The binder covers a largely hydrophobic surface of an IS5 family transposase from Alphaproteobacteria, formed mainly by the target's C-terminal helix and a neighbouring strand.

Target sequence: MLGSSWSWSKDGVWDRLFVAMADDPDSEYIMIDSTIVRAHQHAAGKKRGSEARAIGRSRGGLTTKIHAVVDALGNPLRFILSPGQASDYTQAEALITDLPAESVLGDKGYDSKAFRDAIALQDAVAVIPPRKTSPQVACDFALYCERNLVERFFPKIKHFRRIATRYEQTPRAFMSMLALVSAFIWIK

The starting design is a three-helix minibinder of 66 residues: MSEKEKKLYKLLLEKLEEAKGKSLIEILDVAEEQGREAYEKGLFSKKRKNGYINMVRSQKKYVKKQ

The predicted pose of the binder on its target:
Amino acid sequence: MLGSSWSWSKDGVWDRLFVAMADDPDSEYIMIDSTIVRAHQHAAGKKRGSEARAIGRSRGGLTTKIHAVVDALGNPLRFILSPGQASDYTQAEALITDLPAESVLGDKGYDSKAFRDAIALQDAVAVIPPRKTSPQVACDFALYCERNLVERFFPKIKHFRRIATRYEQTPRAFMSMLALVSAFIWIK
Amino acid sequence: MSEKEKKLYKLLLEKLEEAKGKSLIEILDVAEEQGREAYEKGLFSKKRKNGYINMVRSQKKYVKKQ
Repeated sequence: MLGSSWSWSKDGVWDRLFVAMADDPDSEYIMIDSTIVRAHQHAAGKKRGSEARAIGRSRGGLTTKIHAVVDALGNPLRFILSPGQASDYTQAEALITDLPAESVLGDKGYDSKAFRDAIALQDAVAVIPPRKTSPQVACDFALYCERNLVERFFPKIKHFRRIATRYEQTPRAFMSMLALVSAFIWIK
Repeated sequence: MSEKEKKLYKLLLEKLEEAKGKSLIEILDVAEEQGREAYEKGLFSKKRKNGYINMVRSQKKYVKKQ
């Protein structure tokens, strides 16, 4: 079970790919999301204020936030690291810069005027639910549901213990782990 | 894990060792080599190799703009 293409067939990713190819071969969307991983005490043990970047303090301890953009199949396209307490949208514009897409999908944590404007400037459509306090913002909820079907990227990389808990003292070392482990996602 | 995934994992461990002490750009070069080697070993289809390598190159562009 573990060594098969299980995640593709079980999660219906293969069927979604087939439908997309059959109905609209020029249509492309990307999805942004983020997750928090714990940083081991050893990762933040040295006194390196600004150089201990991407480690924050919270009630649950030391954390790093991984911001990711993925394609419609759930394959990663880019990562950015931040302290765990950073808001999701702080890296959102940088996350999609120079990535072509027709639509950018994200949960309501990415509902910000600045980010919606950045998406529009890239000639893409924002598919992000508005927050209660946001006036008059439309969202294609049918397309948004595709995001819910592919949000399984982070659990896949968290199967690697060194991703699920960050031991690396530098963001560079942790980023290398993410980049190399991503081949494990792309193999499927 | 499939047999292909087991072989990729072995390659991953090699590349993690090669990446020690390198700059982020150099590590991304190691990741690009991982993609090509995985393809040569029959672990990636050509399409998957290209997708992975494109992701690594995009990450390098982002890093260089910082």

All structures here are predicted, and the binding outcomes are computed from them rather than measured. Each variant is made from, and compared with, the best design so far, called the incumbent. Substitutions are always in the binder.

## Variant 1: position 62

Tryptophan in place of Tyr62 enlarges a third-helix residue that rests against target Ile80. The modelled interface deteriorates. The variant cannot be placed reliably on the target, so no contacts are available to explain why.

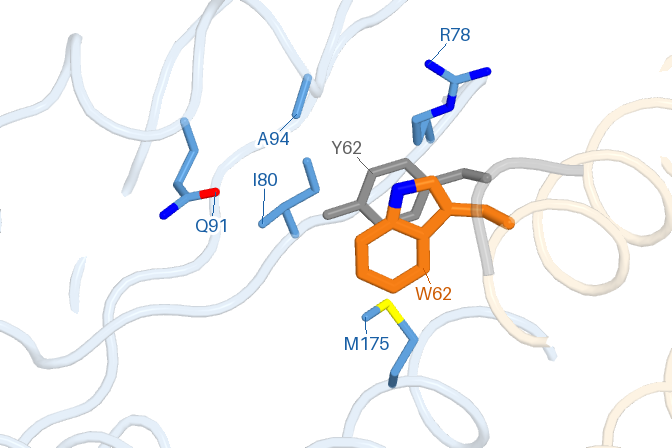
Tryptophan (orange) in place of Tyr62 (gray), with target residues including Arg78, Ile80 and Met175 in blue. Dashes in these pictures mark polar contacts in a single prediction; the text goes by what most predictions agree on, which may be fewer bonds.

## Variant 2: position 8

Leu8, in the first helix, nestles against target Ala183, Phe184 and Ile187. Phenylalanine in its place gives a far poorer predicted binder. No dependable binding arrangement emerges, leaving the cause unclear.

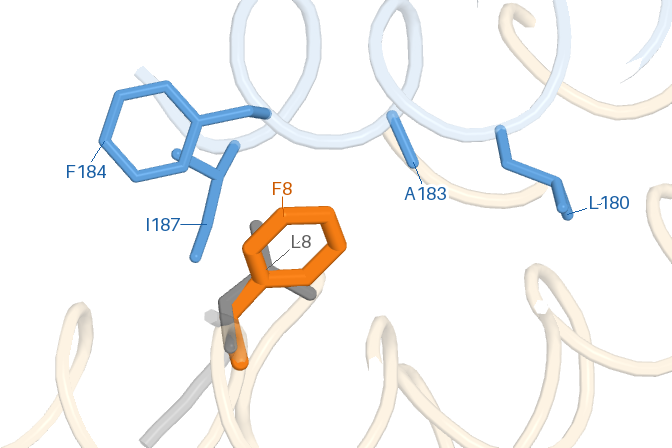
Phenylalanine in place of Leu8, beside target Ala183, Phe184 and Ile187.

## Variant 3: positions 24, 30 and 48

This variant has serine in place of Leu24, isoleucine in place of Val30 and lysine in place of Arg48. Leu24 touches target Arg172 and Met175, Val30 grazes target Leu180, and Arg48 lies against target Trp186 and Lys188, hydrogen-bonding to the latter's backbone.

The modelled interface improves greatly, and all three substitutions are carried forward. Ser24 still touches target Arg172, and its backbone hydrogen-bonds to target Ser176. Ile30 remains peripheral, while Lys48 bonds to the backbones of target Ile187 and Lys188. The smaller serine may let the second helix settle closer, but no substitution can be credited alone.

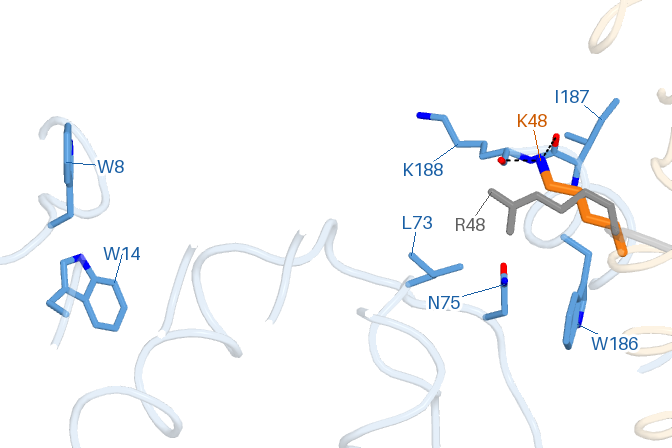
Lysine in place of Arg48, near target Trp186, Ile187 and Lys188.

## Variant 4: positions 1, 9 and 12

Arginine goes in place of both Met1 and Tyr9, and glutamine in place of Leu12. Between them, the original residues cover target Phe160, Leu180, Val181 and Phe184. The modelled interaction gets weaker. Arg1 finds no lasting partner, Arg9 retains only target Phe184, and Gln12 touches both target phenylalanines and bonds to the backbone of target Val181. Together, these polar side chains probably suit the nonpolar patch less well.

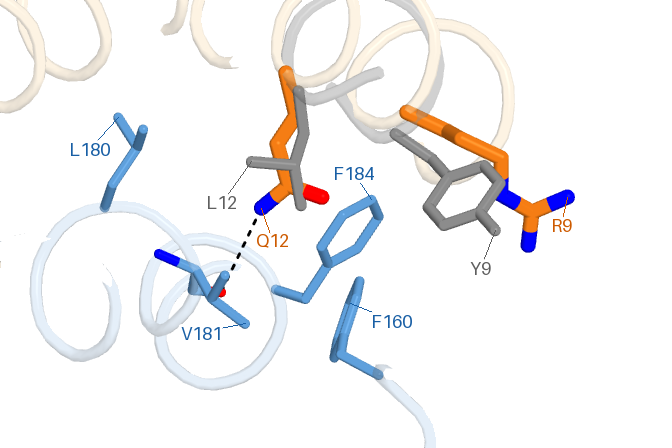
Glutamine in place of Leu12 and arginine in place of Tyr9, with target Phe160, Val181 and Phe184.

## Variant 5: positions 16, 48 and 62

Tryptophan stands in place of both Leu16 and Lys48, and isoleucine in place of Tyr62. In the incumbent, Leu16 brushes target Met177 and Leu180, Lys48 bonds to the target's terminal backbone, and Tyr62 touches target Met175. The result is a much poorer predicted binder. Trp16 reaches target Arg162, Met177 and Val181, Ile62 meets target Arg78, and Trp48 lies along the target's terminus without hydrogen bonds. Added bulk and lost bonds may both contribute.

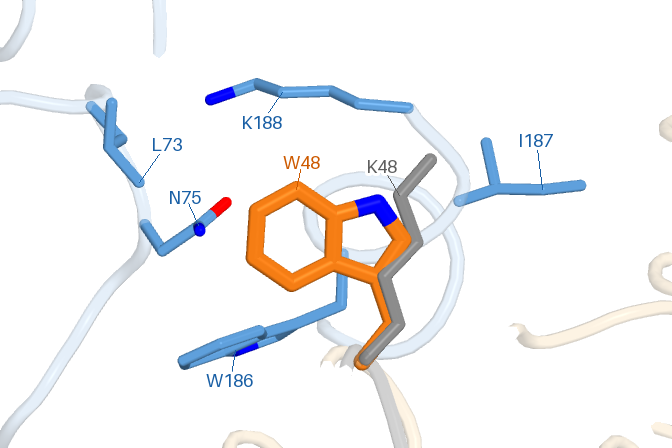
Tryptophan in place of Lys48 near target Trp186, Ile187 and Lys188, with the old binder overlaid on the new pose.

## Variant 6: position 44

Leucine in place of Phe44 alters a loop residue that contacts target Ala183, Trp186 and Ile187. The modelled interaction weakens. Of those partners, leucine keeps only Ile187, suggesting that the ring's breadth helps span this patch.

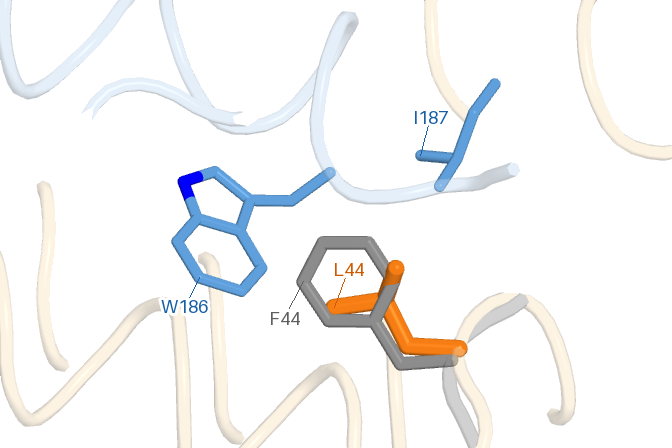
Leucine in place of Phe44 beside target Trp186 and Ile187, with the old binder overlaid on the new pose.

## Variant 7: position 63

Val63, late in the third helix, leans on target Arg172. With isoleucine in its place, the modelled interface improves, and the variant becomes the incumbent. Ile63 keeps the same partner, while binder Leu16 regains contact with target Met177. The extra carbon may fit better against the arginine's aliphatic stem.

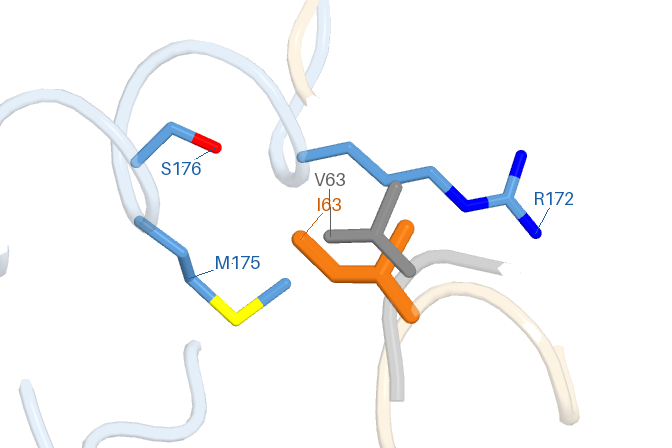
Isoleucine in place of Val63, with target Arg172, Met175 and Ser176.

## Variant 8: position 59

Valine in place of Gln59 changes a third-helix residue that touches Phe79 in the target strand and hydrogen-bonds to its backbone. The modelled interaction gets much weaker. Val59 meets target Met175 instead, the binder shifts, and its Ser24 loses the bond to target Ser176. Glutamine's long, polar side chain probably anchors the binder's orientation.

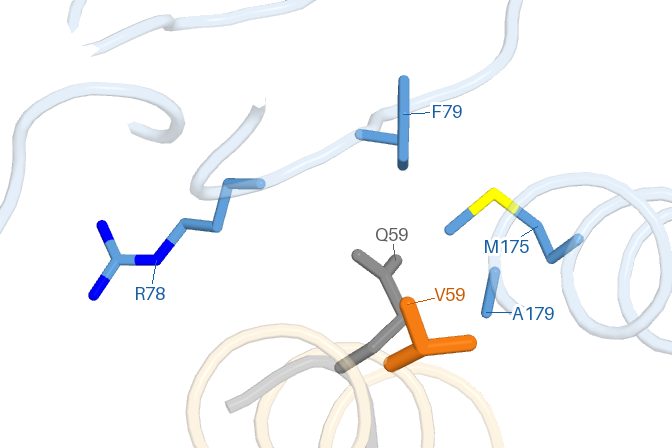
Valine in place of Gln59, near target Arg78, Phe79 and Met175.

## Variant 9: position 52

Tyr52, in the third helix, sits against target Ala183 and Trp186 and bonds to the backbones of target Ala179 and Leu180. Phenylalanine in its place makes a poorer predicted binder. The ring contacts persist but the hydrogen bonds vanish, pointing to the hydroxyl as the useful difference.

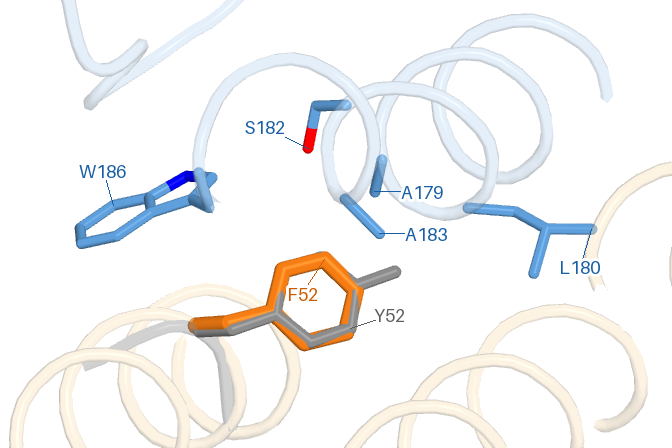
Phenylalanine in place of Tyr52 near target Ala179, Leu180, Ala183 and Trp186, with the old binder overlaid on the new pose.

## Variant 10: position 8

Histidine goes in place of Leu8, amid target Ala183, Phe184 and Ile187. The modelled interface deteriorates. His8 loses contact with target Phe184, and the salt bridge from binder Glu5 to target Lys188 disappears. A polar ring plausibly matches this hydrophobic site less well.

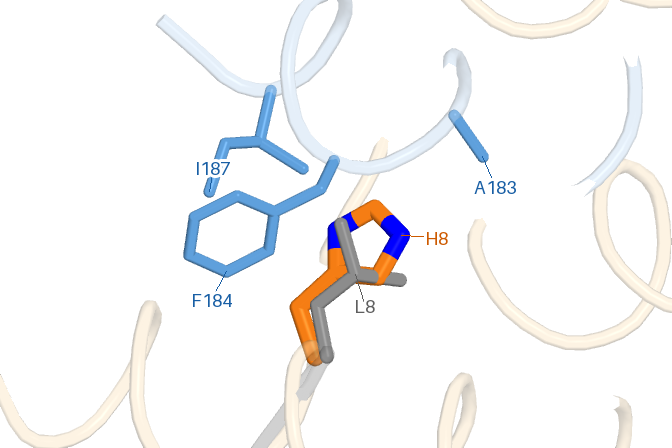
Histidine in place of Leu8, beside target Ala183, Phe184 and Ile187.

## Variant 11: position 51

Tyrosine in place of Gly51 adds a side chain where the third helix only skims target Trp186. This is a far poorer predicted binder. Tyr51 reaches target Ala20 and Met21, bonding to the former's backbone, but the binder moves and its Phe44 parts from target Trp186 and Ile187. The ring seems to gain contacts by displacing established ones.

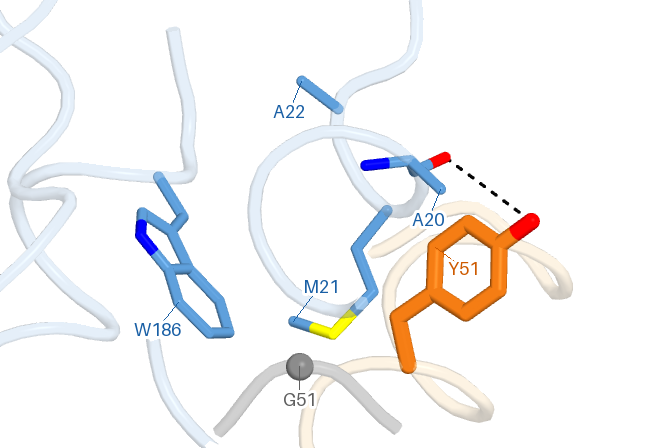
Tyrosine in place of Gly51, with target Ala20, Met21 and Trp186.

## Variant 12: position 66

The binder's terminal Gln66 makes a backbone hydrogen bond to target Arg172. With methionine in its place, the modelled interaction gets stronger, and the substitution is kept. Met66 preserves the bond and lies against target Arg172 and Met175, the latter now also touched by binder Ile63. The flexible, nonpolar chain probably extends this small hydrophobic cluster.

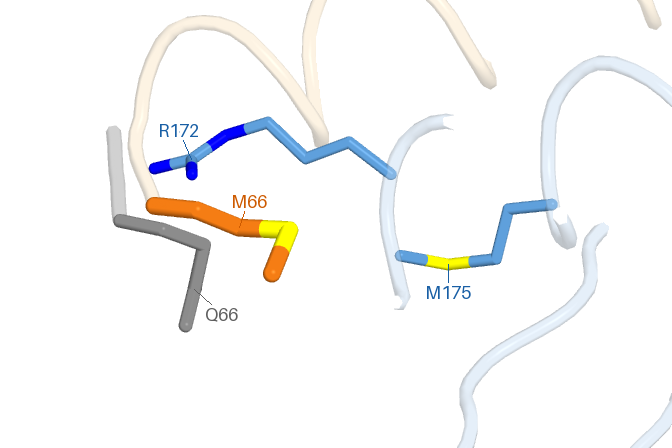
Methionine in place of Gln66, beside target Arg172 and Met175.

## Variant 13: positions 8, 34 and 50

Phenylalanine in place of Leu8 is combined with leucine in place of Gln34 and lysine in place of Asn50. Leu8 contacts target Ala183, Phe184 and Ile187, Gln34 bonds to the backbone of target Leu180, and Asn50 has no regular partner.

The modelled interaction is essentially unchanged, so the incumbent stays. Phe8 keeps leucine's partners, Leu34 forfeits the hydrogen bond, and Lys50 remains unengaged. Since phenylalanine alone fares badly in the starting design, its effect appears to depend on the surrounding sequence.

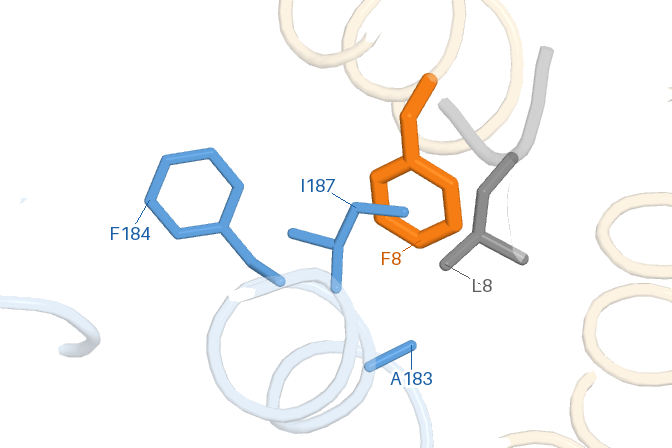
Phenylalanine in place of Leu8, with target Ala183, Phe184 and Ile187.

## Variant 14: position 7

Glutamate in place of Lys7 reverses a first-helix charge that has no persistent target contact. The modelled interface neither improves nor deteriorates appreciably, and lysine is retained. Glu7 is equally unengaged, which probably explains the indifference.

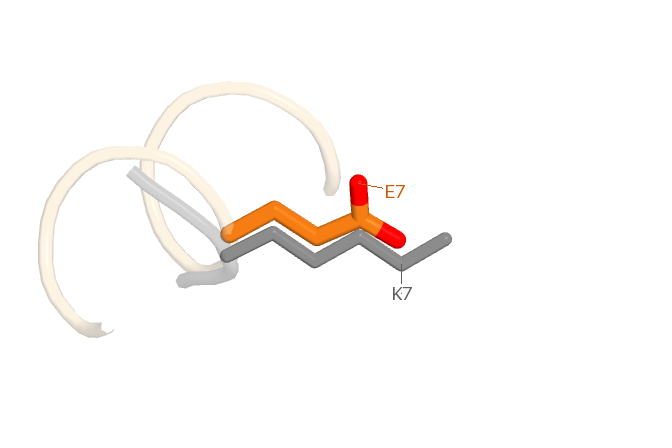
Glutamate in place of Lys7, with no target residue near enough to draw.

## Variant 15: positions 9, 12 and 31

This variant carries histidine in place of Tyr9, glutamate in place of Leu12 and glycine in place of Ala31. Tyr9 touches target Phe184, Leu12 covers target Phe160, Leu180 and Val181, and Ala31 meets target Leu180. The modelled interface deteriorates sharply. His9 and Gly31 scarcely reach the target, while Glu12 turns to target Phe184 and bonds to its backbone. Lost hydrophobic contact, a misplaced charge and glycine's weak helix preference could all contribute.

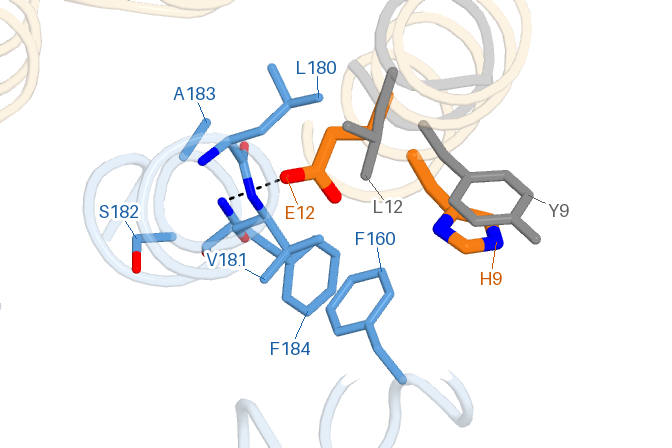
Glutamate in place of Leu12 and histidine in place of Tyr9, near target Phe160, Leu180, Val181 and Phe184.

## What the predictions favor

The best design is variant 12, a far better predicted binder than the start, with a confidently modelled interface. It carries Ser24, Ile30, Lys48, Ile63 and Met66.

Final sequence: MSEKEKKLYKLLLEKLEEAKGKSSIEILDIAEEQGREAYEKGLFSKKKKNGYINMVRSQKKYIKKM

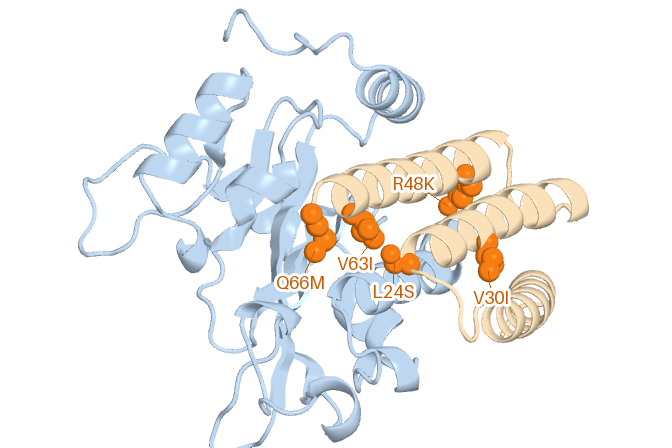
The final complex, with the target pale blue, the binder pale orange and side chains differing from the start as orange spheres.

The predictions favor hydrophobic coverage of the target's C-terminal helix. Binder Leu8, Leu12 and Phe44 supply it between target Leu180 and Ile187, while binder Ile63 and Met66 extend it to target Arg172 and Met175. They also favor side chains that hydrogen-bond to the target backbone, particularly binder Tyr52 and Gln59. Binder Ser24, Ile30 and Lys48 are supported only as a group.

The models argue against removing the bonding groups at binder positions 52 and 59, shrinking the ring at 44, or putting a bulky aromatic at 51 or tryptophan at 62. They also disfavor histidine at position 8 and, on the evidence of combined substitutions, polar or charged replacements along the first-helix face that meets target Phe160 and Phe184.